Fitting a nanobody to an FHA domain-containing protein

A tryptophan, with the largest of all side chains, sits in a strand of the target, an FHA domain-containing protein from unclassified Gammaproteobacteria. The sequence used here may be just one domain of it. All structures and binding effects below come from computation, and none has been tested by experiment.

Target: MNIFQQLATALKGLFIRQRPFTCINLVTLFDKERYTVDRSVPSVTIGRNETNTIVIPDDRISRLHCRIDYQEGIGLQITDYSKNGTWITDPELKSAIYLLNKSGWFQINQGYIFLGLPPAGGFNMTRIQFFCF

Starting nanobody: QVQLQESGGGLVQAGGSLRLSCAASGSISSLVYVGWYRQAPGKQRELLASIFSSGSTYYADSVKDRFTISRDNAKNTVYLQINSLKPEDTAVYYCNSATVTSSGIATDYWGQGTQVTVSS

Predicted complex (target, then binder):
Amino acid sequence: MNIFQQLATALKGLFIRQRPFTCINLVTLFDKERYTVDRSVPSVTIGRNETNTIVIPDDRISRLHCRIDYQEGIGLQITDYSKNGTWITDPELKSAIYLLNKSGWFQINQGYIFLGLPPAGGFNMTRIQFFCF
Amino acid sequence: QVQLQESGGGLVQAGGSLRLSCAASGSISSLVYVGWYRQAPGKQRELLASIFSSGSTYYADSVKDRFTISRDNAKNTVYLQINSLKPEDTAVYYCNSATVTSSGIATDYWGQGTQVTVSS
């Protein structure tokens, strides 16, 4: 409740303003590297294999774990290919969506992506922060 | 709308074994994950092992040669077999689960915990 009211003030009133994203910034928390998904680089892959755009060398993460797509007018799209799944959360970890071998579409401006372990597992090695602009 | 109940803890001598149980009840058809955690006094909660609905398992390095997670679907129960116990394994052991709705919404549930005490 109080958090929702503070978010509404910071995000302009009682609801998040609806507008198209122009890019998605990703931060891999274990090494603080930044990646951008936008019209010029509309898709990135994440996984343990070195052929991914974002490589996370952790046995809990599949060789090809997920793909993140920028889609103008829709926002963040995540497709899971992994063995154990992918969780997507709000920035305060109050809610989560689980993807296993399927796609999800998200209209939130920021949050976390957890690869191969749920939010309760909490390792920086498997955790990516995202911001949508 | 899911309840988790741990059992099987107790006092055991070093080198001994216990089998912990996490029984799930309620709206359990949507469970996708069960994890076992422990917490000693003054310490952070630690993930030990997990099992997904797919059958996939994970073990923390500190326990992977001594602990085994398994599932009995008929009883809606997940077990943690804990072998070669050491005094440093003394803690409250918790199970945690995640349920997922058809729309993909995930919700976490925690059990009340079961005490494991390992004497030297």
């Amino acid at each position: 409740m109080n958090i929702f009211q503070q978010l509404a003030t910071a995000l302009k009133g009682l609801f998040i303003r609806q507008r198209p994203f122009t890019c998605i910034n990703l931060v891999t928390l274990f090494d603080k590297e930044r990646y951008t998904v936008d019209r010029s680089v509309p898709s990135v892959t994440i996984g343990r294999n070195e052929t991914n755009t974002i490589v996370i060398p952790d046995d809990r993460i599949s060789r090809l774990h997920c793909r993140i797509d920028y889609q103008e007018g829709i926002g963040l799209q995540i497709t899971d290919y992994s063995k154990n799944g992918t969780w997507i959360t709000d920035p305060e970890l109050k809610s989560a969506i689980y993807l296993l071998n399927k796609s999800g579409w998200f209209q939130i401006n920021q949050g976390y992506i957890f690869l191969g372990l749920p939010p309760a597992g909490g390792f920086n090695m498997t955790r990516i922060q995202f911001f949508c602009f | 709308q899911v309840q988790l109940q741990e059992s099987g803890g107790g006092l055991v001598q070093a080198g001994g074994s216990l089998r912990l149980s996490c029984a799930a009840s309620g709206s359990i058809s949507s469970l996708v994950y069960v994890g076992w955690y422990r917490q000693a006094p003054g310490k952070q909660r630690e993930l030990l092992a997990s099992i997904f609905s797919s059958g996939s398992t994970y073990y923390a390095d500190s326990v992977k040669d001594r602990f085994t997670i398994s599932r009995d679907n008929a009883k809606n129960t997940v077990y943690l077999q804990i072998n070669s116990l050491k005094p440093e394994d003394t803690a409250v052991y918790y199970c945690n689960s995640a349920t997922v709705t058809s729309s993909g919404i995930a919700t976490d549930y925690w059990g009340q915990g079961t005490q494991v005490t390992v004497s030297s």

Numbering is sequential along each chain, not by an antibody scheme. Each design edits the best nanobody so far, called the working design, and is compared with it. The starting nanobody has no reliably modelled position on the target.

1. Problem: What does Y33L, in the binder's CDR1, do? Solution: Predicted binding is weaker. Leucine gives up tyrosine's ring and hydroxyl, but neither version docks convincingly, so the loss cannot be traced to a contact. Tyr33 stays.

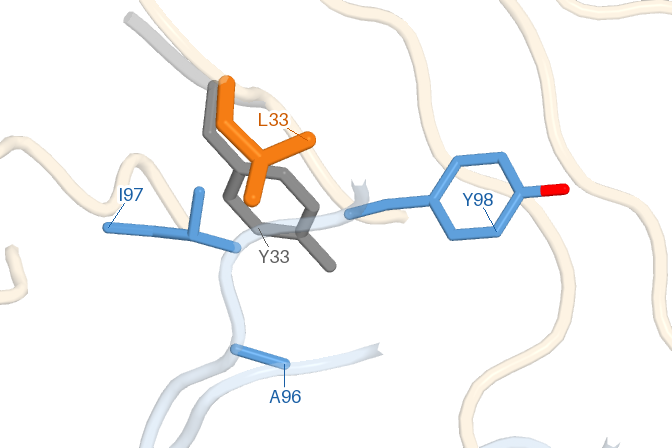
Y33L near target Ala96, Ile97 and Tyr98, with the old binder laid onto the new pose, the old side chain gray, the new one orange and target residues blue. These views use one predicted model apiece and draw its polar contacts as dashes; only those that persist from model to model count as bonds in the text.

2. Problem: How does F52S fare in CDR2? Solution: The edit is predicted to be harmful. A small polar group replaces a hydrophobic ring, yet the binder's placement is uncertain before and after, which leaves the cause open. Phe52 is retained.

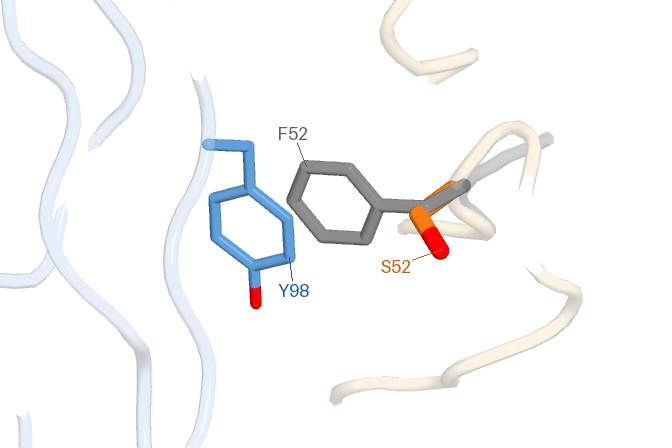
F52S near target Tyr98, with the old binder overlaid on the new pose.

3. Problem: What follows from Y33G in CDR1? Solution: The modelled interaction gets weaker. Glycine removes the side chain and tends to loosen the backbone, though there is no dependable pose to show whether either matters. The edit is dropped.

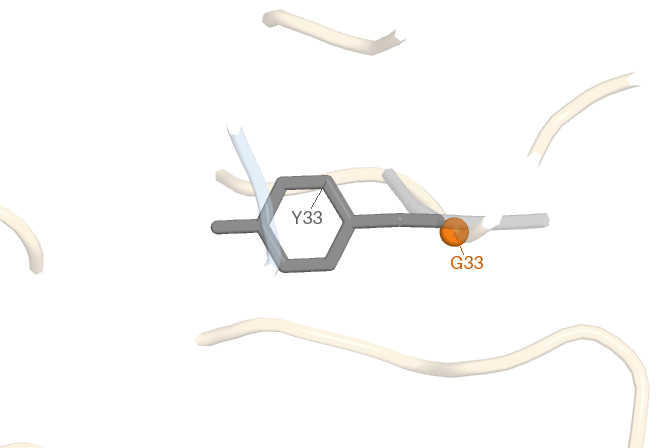
Y33G, with the old binder overlaid on the new pose and no target residue close enough to draw.

4. Problem: What is the effect of I105L/A106E in CDR3? Solution: Together they weaken predicted binding. One reshapes a hydrophobic side chain and the other adds length and negative charge. The docking remains unreliable, and neither edit can be singled out. Both are set aside.

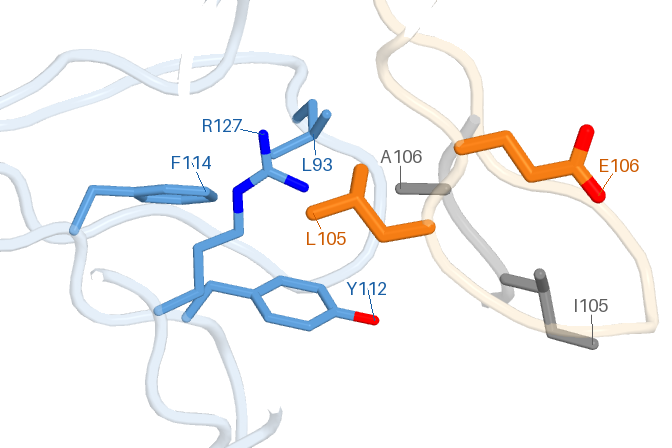
I105L/A106E near target Leu93, Tyr112, Phe114 and Arg127, with the old binder overlaid on the new pose.

5. Problem: How does the binder respond to V32Y in CDR1? Solution: Predicted binding is weaker. Tyrosine offers more surface than valine and needs more room, but no trustworthy interface emerges to explain the result. The starting nanobody remains the working design.

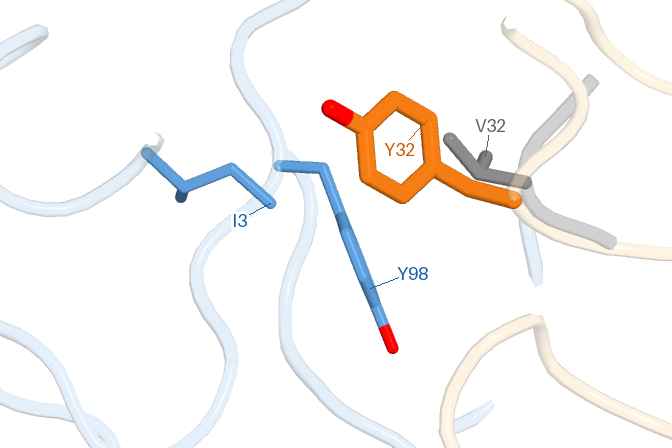
V32Y near target Ile3 and Tyr98, with the old binder overlaid on the new pose.

6. Problem: What happens with D108F in CDR3? Solution: The modelled interaction gets much stronger. With Asp108 the binder has no settled position, whereas Phe108 packs against the target's Trp87, Ala96, Pro118 and Pro119. These aromatic, methyl and proline surfaces plausibly suit a phenyl ring far better than a carboxylate, which is costly to bury without a polar partner. This becomes the working design.

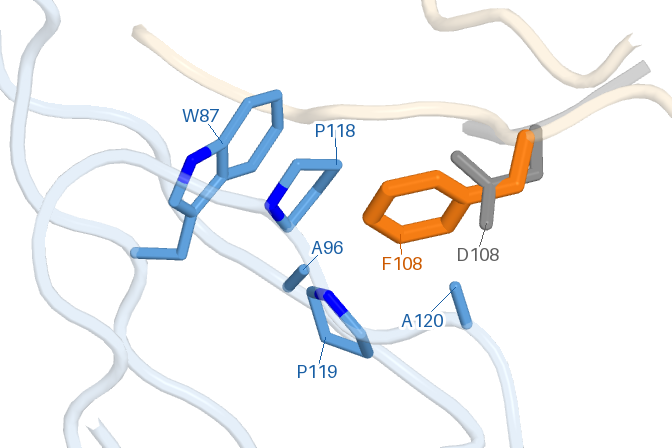
D108F with target Trp87, Ala96, Pro118, Pro119 and Ala120.

7. Problem: What does F52Y do in CDR2? Solution: It is predicted to be harmful. The binder's Phe52 rests against target Asn84, Gly116 and Leu117. Tyr52 keeps the Asn84 contact and hydrogen-bonds to the Gly116 backbone, but no longer packs on Gly116 or Leu117. The binder's Ser54 also loses its hydrogen bond to target Asn84. The new bond apparently fails to repay these losses, and Phe52 stays.

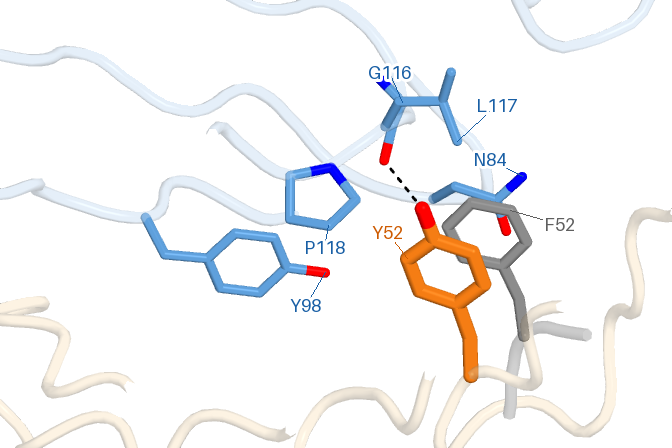
F52Y with target Asn84, Tyr98, Gly116, Leu117 and Pro118.

8. Problem: How does S50R/Y58L fare in CDR2? Solution: Predicted binding is much weaker. Beforehand, the binder's Ser50 grazes target Leu117, while its Tyr58 packs on target Arg60 and hydrogen-bonds to Asn84. Afterwards there is no reliable pose. A long, charged arginine may fit badly beside the target's leucine, but the pair also removes a hydroxyl, and the two effects cannot be separated. Neither edit is kept.

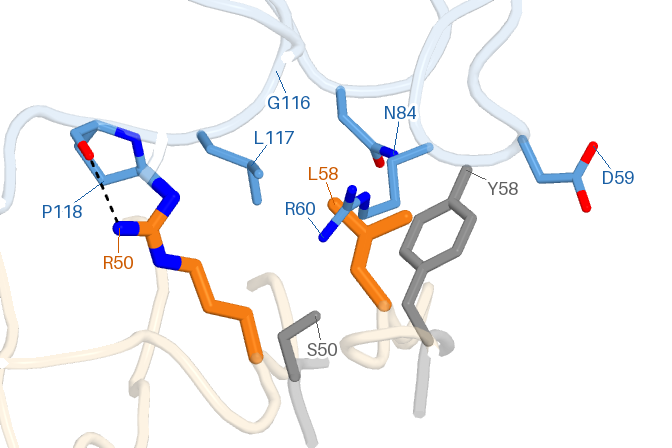
S50R/Y58L with target Asp59, Arg60, Asn84, Gly116, Leu117 and Pro118.

9. Problem: What comes of V34T/N96M, in CDR1 and CDR3? Solution: The pair is predicted to be helpful. Binder position 34 has no consistent target contact as valine or threonine. The binder's Asn96 brushes target Ala120, and Met96 lightly touches Pro118 as well. A flexible, nonpolar methionine may suit that surface, but such faint contacts explain little, and neither edit is tested alone. Both enter the working design.

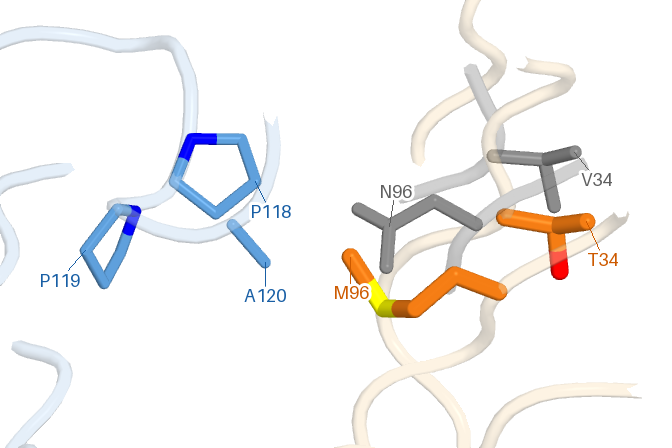
V34T/N96M with target Pro118, Pro119 and Ala120.

10. Problem: What is the effect of Y58I in CDR2? Solution: The modelled interaction gets stronger. In the working design, Tyr58 packs against target Arg60 and Leu117, and Ile58 does the same. Elsewhere, the binder's Trp110 gains packing on target Ala120, while its Phe52 loses contact with target Leu117. A compact hydrophobic side chain can lie against both leucine and the carbon stem of arginine, and may let the binder settle differently. Ile58 is carried forward.

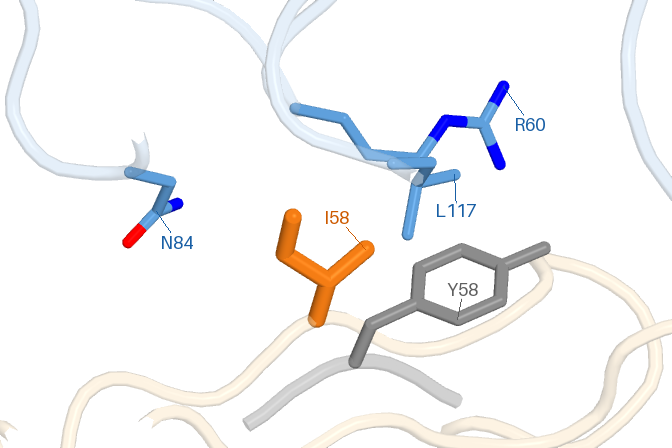
Y58I with target Arg60, Asn84 and Leu117.

11. Problem: What does I58V do at the same position? Solution: Predicted binding is essentially unchanged. Valine is one carbon smaller than isoleucine, yet still packs against target Arg60 and Leu117. Either branched side chain seems sufficient here. With no clear gain, Ile58 stays.

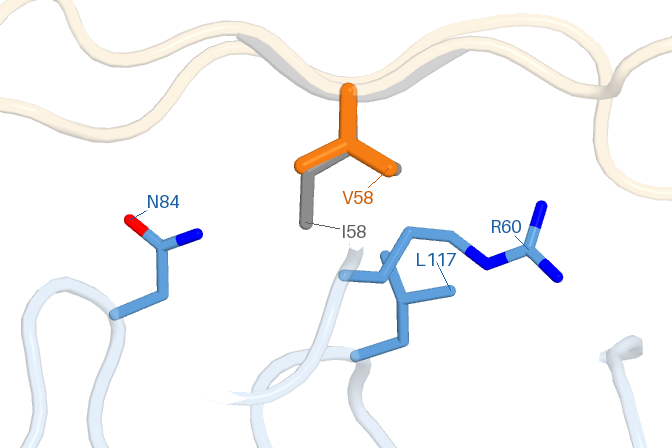
I58V with target Arg60, Asn84 and Leu117, the old binder overlaid on the new pose.

12. Problem: How does Y59W fare in CDR2? Solution: The edit is predicted to be harmless, without helping. The binder's Tyr59 only skims target Arg60, and Trp59 hydrogen-bonds to that residue through its backbone. Such a bond does not use the larger ring, which may be why the swap matters little. Tyr59 is retained.

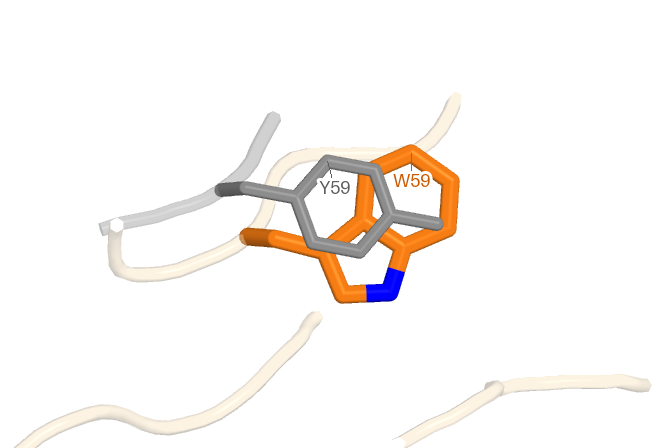
Y59W, with no target residue close enough to draw.

13. Problem: What follows from I105D in CDR3? Solution: The modelled interaction stays about the same. Isoleucine and aspartate both make only glancing contact with target Ala96 and Ile97. The position probably lies at the exposed rim of the interface, where a charge can remain in water. The working design keeps Ile105.

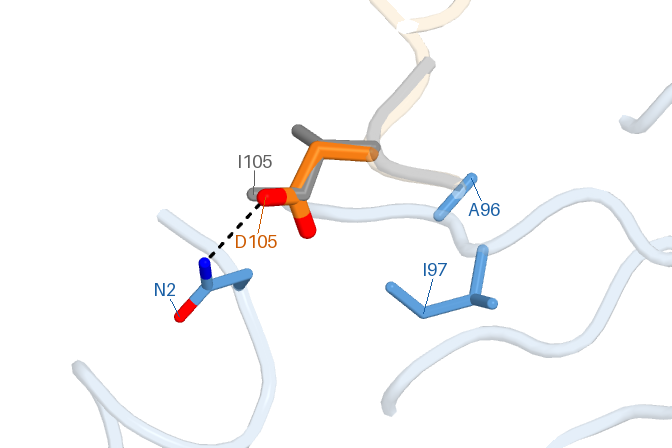
I105D with target Asn2, Ala96 and Ile97.

14. Problem: What happens with S50F in CDR2? Solution: Predicted binding is much weaker. Where the binder's Ser50 just reaches target Leu117, Phe50 packs on Leu117 and Pro118, and the binder's Leu47 gains contact with target Gly122. However, binder Ala98 loses its packing on target Trp87, and binder Phe108 loses target Pro118. The ring seems to act as a wedge, making local contacts at the expense of CDR3's fit. Ser50 stays.

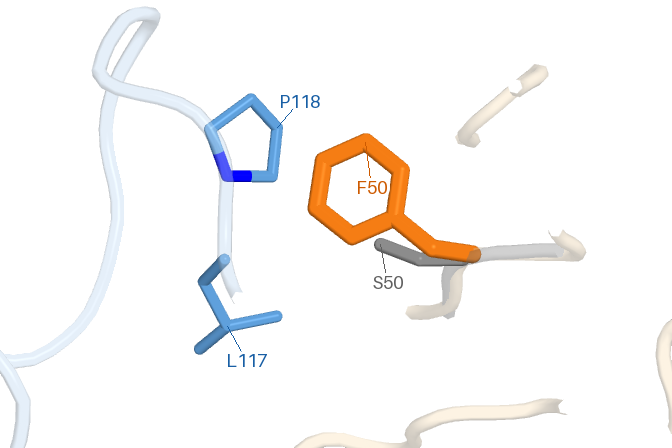
S50F with target Leu117 and Pro118, the old binder overlaid on the new pose.

15. Problem: What does F52Y do in the present working design? Solution: Predicted binding hardly changes. Both rings pack on target Asn84, and tyrosine again adds a hydrogen bond to the backbone of target Gly116. Unlike in design 7, the binder's Phe52 has no Leu117 packing to give up, which may explain the milder result. In neither setting does the extra bond bring a net gain, so Phe52 remains.

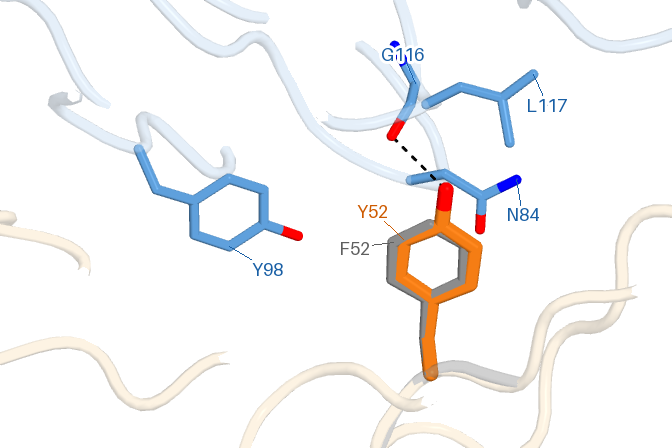
F52Y with target Asn84, Tyr98, Gly116 and Leu117, the old binder overlaid on the new pose.

16. Problem: How does S50A fare in CDR2? Solution: It is predicted to be harmless, with no clear benefit. Alanine, like serine, makes only light contact with target Leu117. Alongside the arginine and phenylalanine designs, this suggests that small size matters here more than the hydroxyl does. Ser50 is kept.

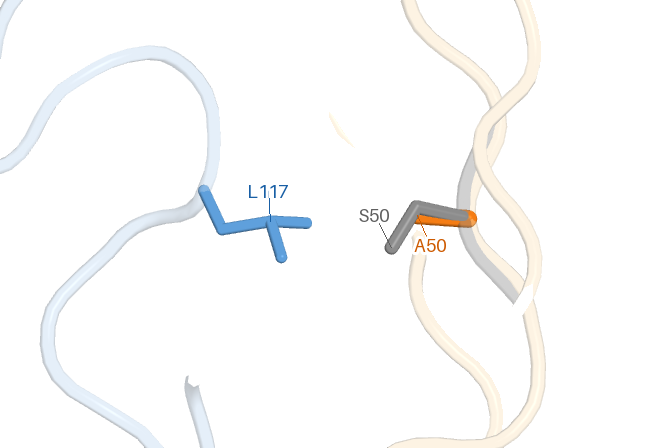
S50A with target Leu117, the old binder overlaid on the new pose.

The best nanobody overall is design 10, carrying V34T/Y58I/N96M/D108F. Its interface is modelled with confidence, and its predicted binding is much stronger than that of the start.

Final nanobody: QVQLQESGGGLVQAGGSLRLSCAASGSISSLVYTGWYRQAPGKQRELLASIFSSGSTIYADSVKDRFTISRDNAKNTVYLQINSLKPEDTAVYYCMSATVTSSGIATFYWGQGTQVTVSS

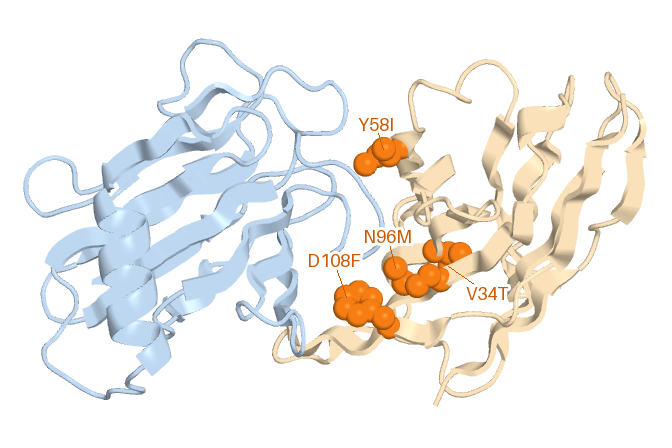
The whole final complex, with the target pale blue, the binder pale orange and the side chains that differ from the start as orange spheres.

What does this target want from a binder? Above all, the predictions favor a hydrophobic ring at binder position 108, against target Trp87, Ala96, Pro118 and Pro119. The binder's small Ala98 and Ala106 also pack on Trp87. Backbone hydrogen bonds join binder Gly104 to target Tyr98 and binder Ala106 to target Ala96, while binder Val32 and Val100 lie against Tyr98.

Along the target's loop from Leu117 to Phe123, the modelled partners are aromatic or nonpolar. Binder Tyr33 meets Pro118, binder Tyr37 meets Ala120 and Gly121, and binder Trp110 meets Ala120. From the framework, Leu47 covers target Leu117 and Phe123, and Ala60 also touches Phe123. Thr34 and Met96 in the binder are favored only as a pair.

In CDR2, the predictions favor isoleucine or valine at 58 against target Arg60 and Leu117, phenylalanine at 52 against target Asn84, and serine or alanine at 50. Binder Ser56 supplies a polar contact, hydrogen-bonding to target Asn84 while resting on Lys83. Binder positions 59 and 105 tolerate the edits tried.

The predictions argue against aspartate at binder position 108, bulk at 50 and, less firmly, removing the rings at 33 and 52. They also discourage trading existing packing for a new hydrogen bond or a new local contact.